Mutating a minibinder against D-ribose pyranase

The target, D-ribose pyranase from the PVC group: MKEIGMINGQIDSALNRQGHMDLMMVVDAGFPCPDHVELIDIAVAEGTPKILDVLAELNKYHSVEKIVMAQETSDHNPTYFQNATQAFGEGVEVEVIPHTEFKVRSHKVKTIIRTGDFTAWGNVMLVSGAGDRWQIEKP

The starting binder, 68 residues long: SGMNMYETDDEFDEYFDILEADPDLNIDDRVDILLALLKVLKQNPDMTQDEFFQGFLDVRAEHKRRKQ

Co-folded model of the target and the binder:
Amino acid sequence: MKEIGMINGQIDSALNRQGHMDLMMVVDAGFPCPDHVELIDIAVAEGTPKILDVLAELNKYHSVEKIVMAQETSDHNPTYFQNATQAFGEGVEVEVIPHTEFKVRSHKVKTIIRTGDFTAWGNVMLVSGAGDRWQIEKP
Amino acid sequence: SGMNMYETDDEFDEYFDILEADPDLNIDDRVDILLALLKVLKQNPDMTQDEFFQGFLDVRAEHKRRKQ
């Protein structure tokens, strides 16, 4: 059986469909997911899985150039905010917007991964990047 | 006094429902209308709830005019 790599087949498929600048989200258990957006629901129970655990797994396989989070996260859960914005390492742009705007923008993402995380406003929007493996003959 | 961006969450959810029911609007239209409304609120932080709803109707009407 598969023992290495992204073992969730729905998430693996969603990453394969992400092009440069495409959007996806990893959201808490209560986030209102738009009906037309692909939902990968991996919520099991309160706190299971956590958003940060999903981000750490995504970071093994997926290039992210920007993270979008709510101002409410920064204001009310600052330790969580710092951990989430650092999940993809250094050099990733961070955009902070009101939660209302975050919900408006969620209607244009390709895929939402719903977790069991109960961190209020803990949702993360990811802008798919192009890493350093791309060939450029004349930079 | 007026509304602000952090106090408007329930109104925006209601406005999404109104826009989803509008047969002339697609997803891009609905997002564009609500982002424009957020700019109006930012520029006019003292709007009452009634003024805010009228602003929503005006932004939607203007968007439809430009689409035609």

The site centers on a helical stretch of the target from T100 to K108, with H36 in a nearby loop. On the binder's first helix, D9 and D13 form salt bridges with target K103, while F12 and F16 rest against target T100 and H107, respectively. On its second helix, I27 meets target H36, D28 pairs with target K108, and V31, L34, L35 and L38 cover a strip formed by target T100, E101, V104 and K108.

All structures and changes in binding described here are predicted, not measured. Each variant is made from, and compared with, the working design, meaning the best one so far.

1. What does V31→L do in the binder's second helix? It is predicted to diminish binding, so valine stays. V31 sits against target V104 and K108, whereas the leucine variant cannot be placed reliably on the target. Both side chains are hydrophobic, which suggests that the longer leucine is a poor fit for the space.

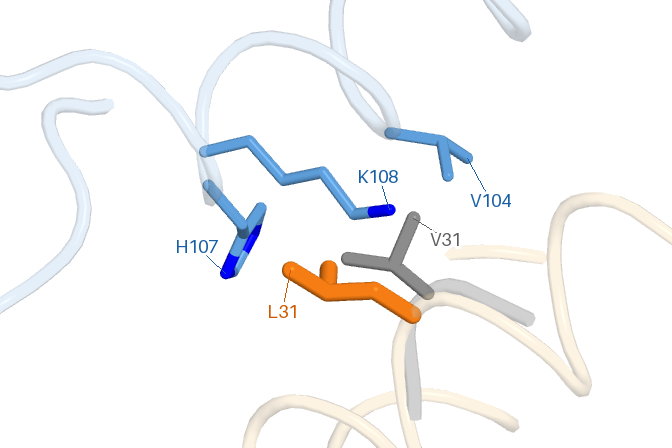
Binder mutation V31→L, with the old side chain in gray, the new one in orange, and target V104, H107 and K108 in blue. Only one of the repeated predictions is pictured each time, with dashes for its possible hydrogen bonds; the description keeps to bonds found in a majority of the models.

2. How does E20→D, in the binder's first helix, fare? Predicted affinity is about the same, and E20 is retained. Neither residue keeps a lasting contact with the target, so shortening the side chain while preserving its charge probably changes little at the interface.

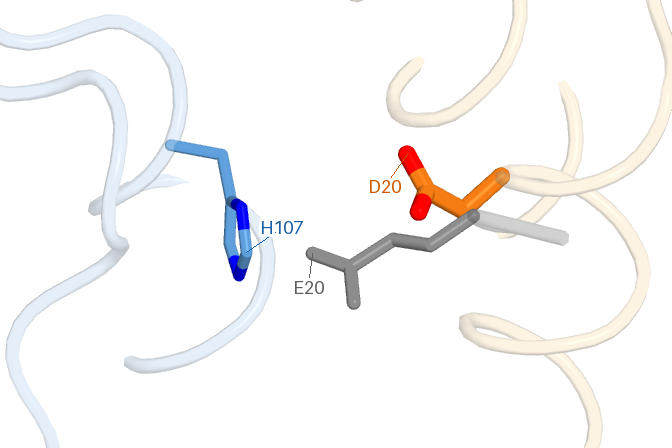
Binder mutation E20→D, shown with target H107.

3. What follows when the binder's first helix receives F16→W? The variant outperforms in silico and becomes the working design. Tryptophan lies against target H107, just as phenylalanine does. Since the partner is unchanged, a plausible explanation is that the broader indole ring covers the histidine more fully.

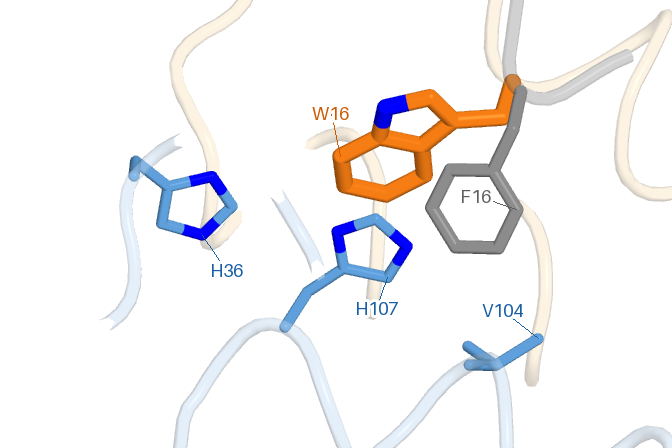
Binder mutation F16→W among target H36, V104 and H107.

4. How does the calculation treat L38→Y in the binder's second helix? It disfavors the variant, and leucine is kept. In the working design L38 leans on target E101; with tyrosine, no dependable binding arrangement emerges. Leucine can lie along the nonpolar part of a glutamate side chain, where a long, rigid ring with a hydroxyl may be hard to accommodate.

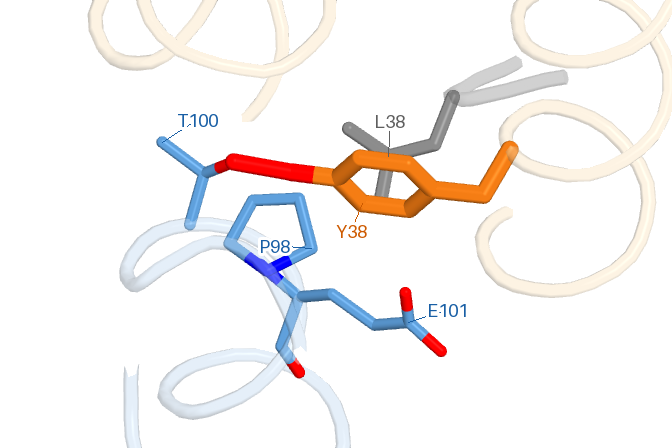
Binder mutation L38→Y beside target P98, T100 and E101.

5. What is the effect of L35→D, a turn earlier on the same binder helix? Predicted affinity decreases, so the mutation is dropped. L35 nestles against target E101 and V104, but the aspartate variant's position on the target is uncertain. Aspartate probably gives up hydrophobic contact with the valine while bringing a negative charge close to the glutamate.

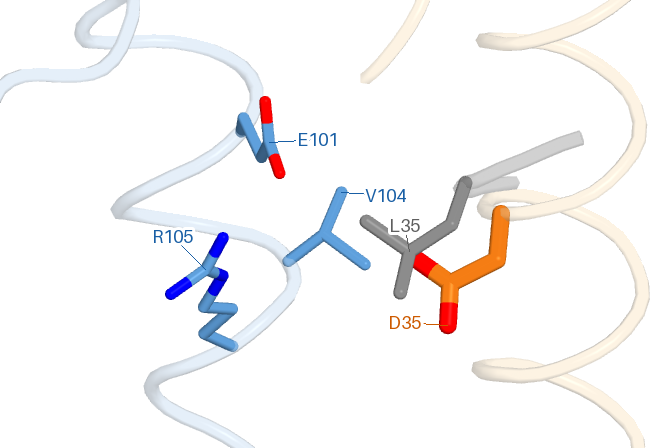
Binder mutation L35→D with target E101, V104 and R105.

6. What comes of E11→M in the binder's first helix? It is predicted to boost binding, and M11 joins W16 in the working design. Neither glutamate nor methionine consistently touches the target here, so the contacts do not explain the gain. Removing a charge from this acidic helix might help indirectly, but that is conjecture.

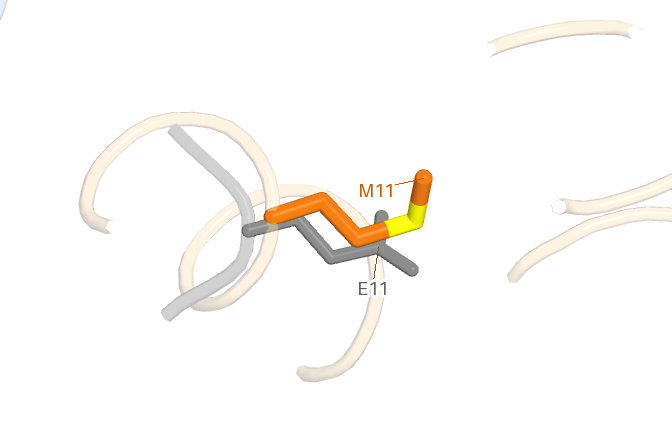
Binder mutation E11→M, with no target residue near enough to be drawn.

7. How does the binder respond to I27→Y in its second helix? It becomes a far poorer predicted binder, and I27 stays. Tyrosine preserves isoleucine's contact with target H36 and also lies against target H107, to which it hydrogen bonds. Elsewhere, binder F12 gains contact with target V104 and binder V31 with target H107, but binder L35 loses target E101, and the salt bridge to target K108 passes from binder D28 to D32. The bulky ring may push the interface into a less favorable arrangement despite the added contacts.

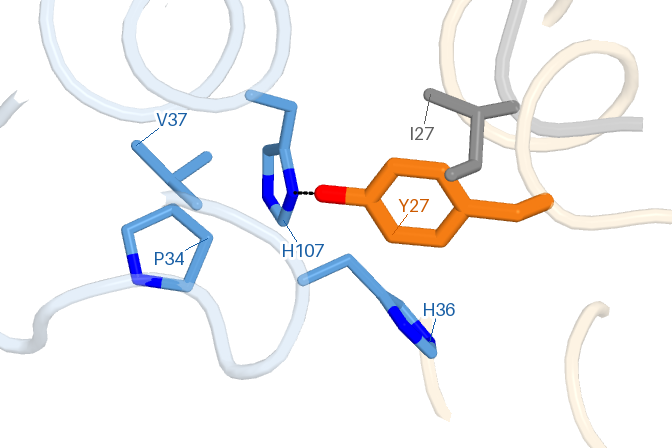
Binder mutation I27→Y among target P34, H36, V37 and H107.

8. What happens with T8→I in the binder's first helix? The calculation shows no real preference, so threonine remains. Either side chain only grazes target T100. The position seems too peripheral for the exchange of a hydroxyl for more hydrocarbon to matter by itself.

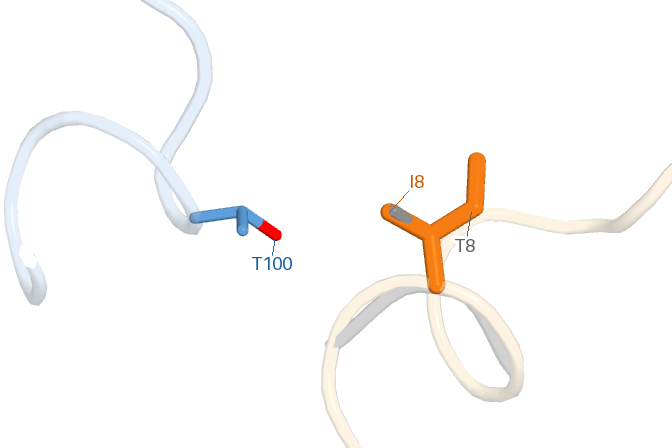
Binder mutation T8→I next to target T100.

9. Where does F12→K, in the first helix, leave the binder? Predicted affinity decreases sharply, and phenylalanine is retained. F12 presses against target T100, while the lysine variant yields no trustworthy model of the complex. A flexible, charged chain probably cannot replace the flat nonpolar face that the ring offers the threonine.

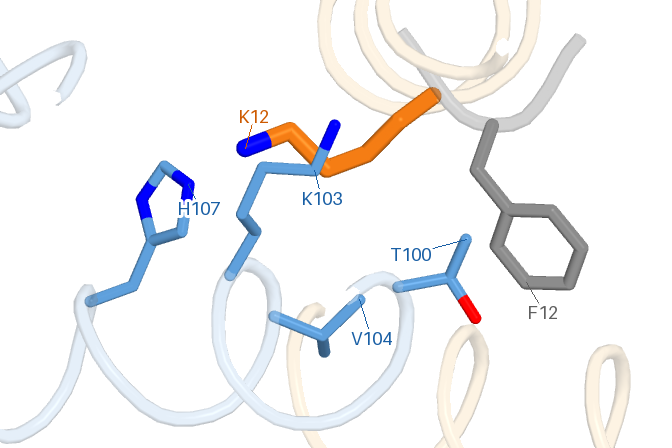
Binder mutation F12→K with target T100, K103, V104 and H107.

10. What does the charge reversal K39→E do in the binder's second helix? Predicted binding is essentially unchanged, and the working design keeps K39. Although it neighbors binder L38, this position has no persistent target partner with either residue, which may be why either charge is tolerated.

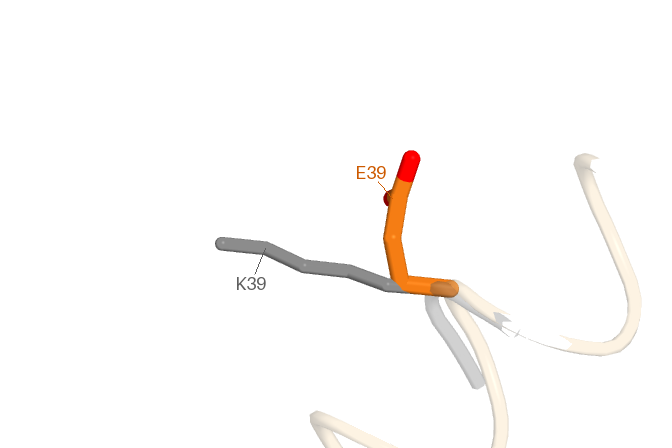
Binder mutation K39→E, with no target residue close enough to appear.

11. How does the binder fare with L38→K? The variant underperforms in silico by a wide margin and is set aside. Leucine contacts target E101, so lysine might seem to offer a salt bridge, yet no convincing bound orientation is found. Together with the tyrosine result, this suggests that the spot suits a moderately sized nonpolar side chain, even though its partner is charged.

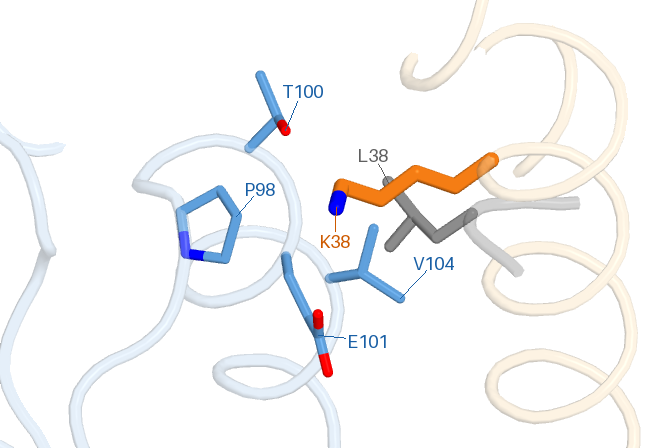
Binder mutation L38→K near target P98, T100, E101 and V104.

12. What results from I27→L in the binder? The variant performs about as well in silico as the working design, which keeps isoleucine. Leucine makes the same contact with target H36. Set beside the tyrosine variant, this implies that size and aliphatic character matter more here than where the side chain branches.

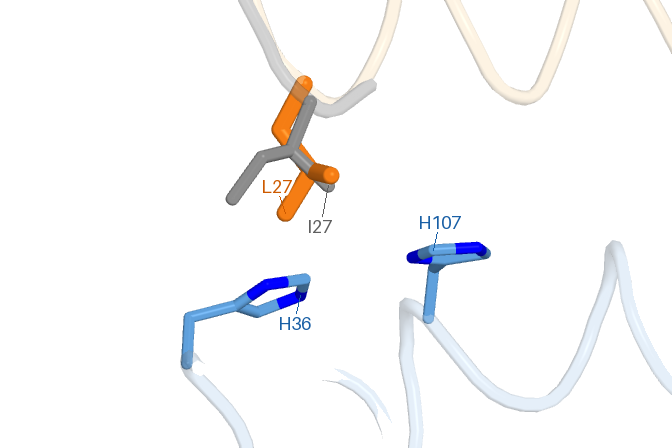
Binder mutation I27→L with target H36 and H107.

13. What is the combined effect of T8→V, D9→E, E51→Q and R60→K on the binder? The set is predicted to diminish binding, and none of it is carried forward. Binder D9 hydrogen bonds to target T100 and forms a salt bridge with target K103; E9 touches these residues but makes neither bond. Binder F12 also shifts from target T100 to V104. Position 8 still only brushes target T100, and positions 51 and 60, in the binder's third helix, have no regular target partner before or after. The lost polar bonds are a plausible cause, but no mutation is isolated here.

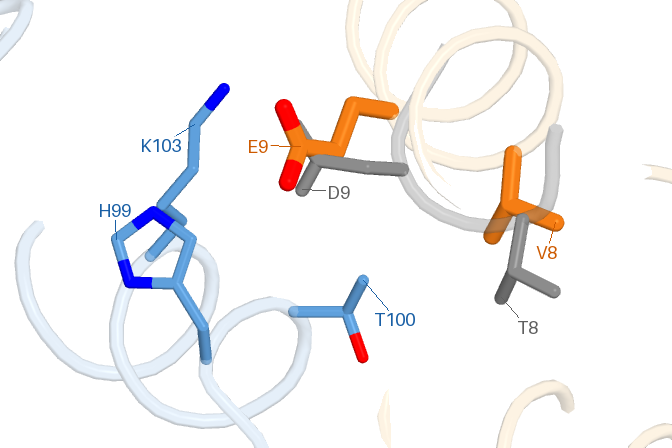
Binder mutations D9→E and T8→V with target H99, T100 and K103.

14. What does W16→F do to the binder now that M11 is present? It is disfavored by the calculation, so tryptophan stays. W16 rests on target H107, while phenylalanine reaches both H107 and V104. The result agrees with the earlier exchange in the opposite direction and suggests that broad coverage of the histidine is worth more than touching the valine.

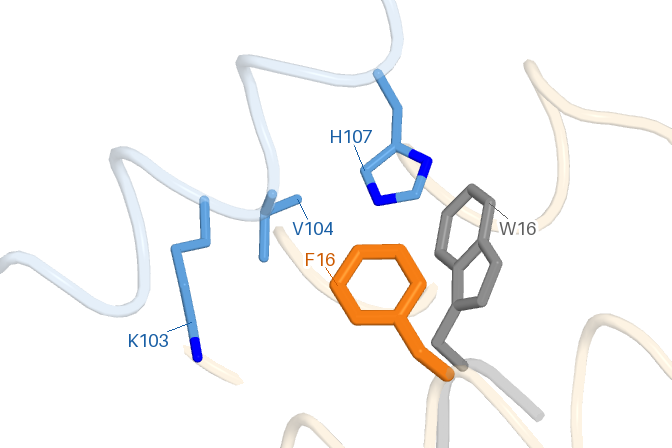
Binder mutation W16→F beside target K103, V104 and H107.

15. How does F12→E affect the binder? Predicted affinity decreases greatly, and F12 is kept. Where phenylalanine sits firmly on target T100, glutamate only skims T100 and V104. Binder D9 also loses its hydrogen bond to target T100 and its salt bridge to K103, although binder M5 picks up target A120. With both charges disfavored at position 12, the likely problem is loss of the nonpolar ring, which may also hold its neighbors in place.

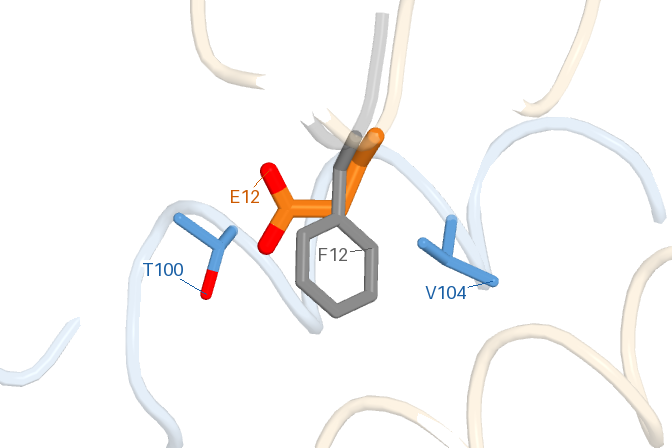
Binder mutation F12→E with target T100 and V104.

16. What happens when the binder carries D9→G? The calculation strongly disfavors it, and aspartate remains. D9 lies against target K103, pairs with its charge and hydrogen bonds to target T100, whereas glycine scarcely reaches either residue. Losing these bonds probably explains much of the drop, as is consistent with the variant containing E9. Glycine may also loosen the helix.

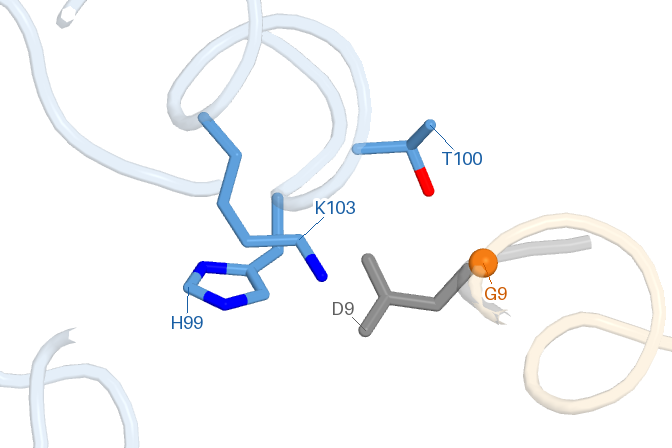
Binder mutation D9→G near target H99, T100 and K103.

17. How does the binder fare with T8→I, K39→E, F52→L and L57→Q together? Predicted affinity increases greatly, and all four enter the working design. Position 8 still makes only glancing contact with target T100, while position 39 and the third-helix positions 52 and 57 have no stable target contact before or after. The contacts therefore leave the gain unexplained. T8→I and K39→E are each neutral alone, so the third-helix mutations or the combination may act through the binder's own fold, but no single mutation can be credited.

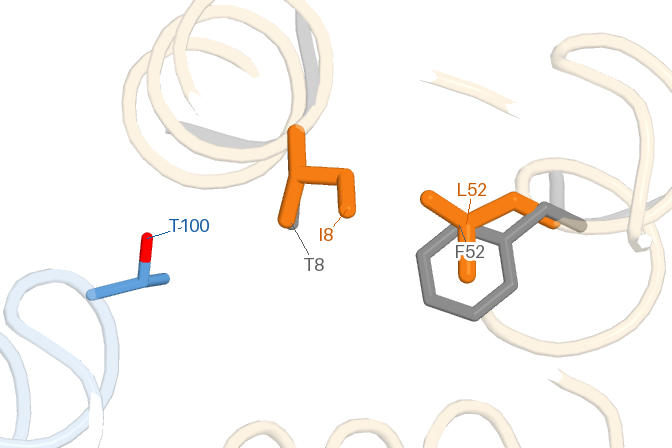
Binder mutations T8→I and F52→L, shown with target T100.

18. What do D9→Q, F12→L, D13→E and D28→Y do to the binder as a group? They give a much poorer predicted binder and are not adopted. In the working design, binder D9 and D13 pair with target K103, D9 and F12 engage target T100, and D28 pairs with target K108. The variant has no reliably modelled placement. Removing acidic partners of the lysines while shrinking F12 could weaken the grip of both helices, though each mutation's share is unknown.

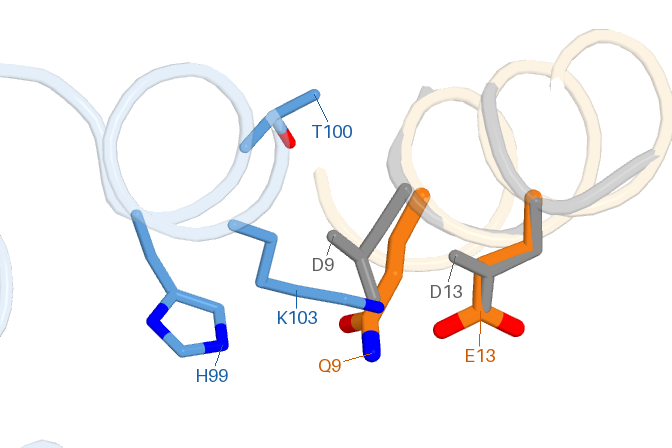
Binder mutations D9→Q and D13→E, with the variant overlaid on the earlier design's pose near target H99, T100 and K103.

The best design overall is variant 17: SGMNMYEIDDMFDEYWDILEADPDLNIDDRVDILLALLEVLKQNPDMTQDELFQGFQDVRAEHKRRKQ

It carries T8→I, E11→M, F16→W, K39→E, F52→L and L57→Q. It is a far better predicted binder than the starting design, and its interface is modelled with confidence.

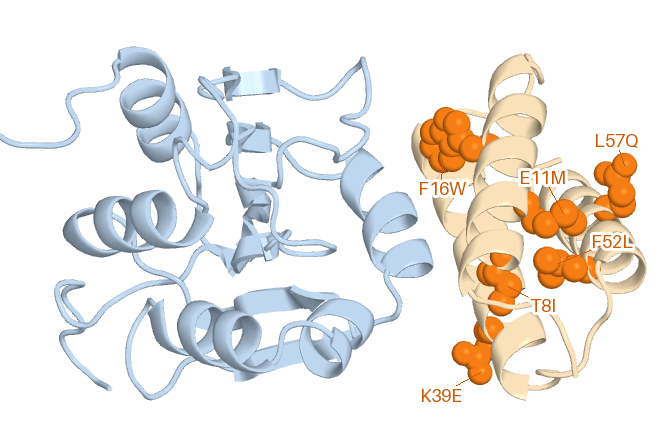
The whole final complex, with the target in pale blue, the binder in pale orange, and side chains that differ from the start as orange spheres.

Against this target, the predictions favor nonpolar packing flanked by acidic partners for the target's lysines. On the binder's first helix, that means aspartate at 9 for target T100 and K103, phenylalanine at 12 against target T100, and tryptophan at 16 against target H107. On the second helix, they favor aliphatic side chains: isoleucine or leucine at 27 for target H36, valine at 31 for target V104 and K108, and leucines at 35 and 38 along target T100, E101 and V104.

Binder D13 and D28 supply salt bridges to target K103 and K108, respectively, binder L34 meets target V104, and binder M5 lies against target E72 and W121 in the final model, though none of these is tested alone.

The predictions argue against a charge at binder position 12, glycine at 9, aspartate at 35, lysine at 38, tyrosine at 27 or 38, and leucine at 31. They favor keeping the established contacts intact while exploring positions outside the interface, where predicted affinity can rise for reasons the contacts do not reveal.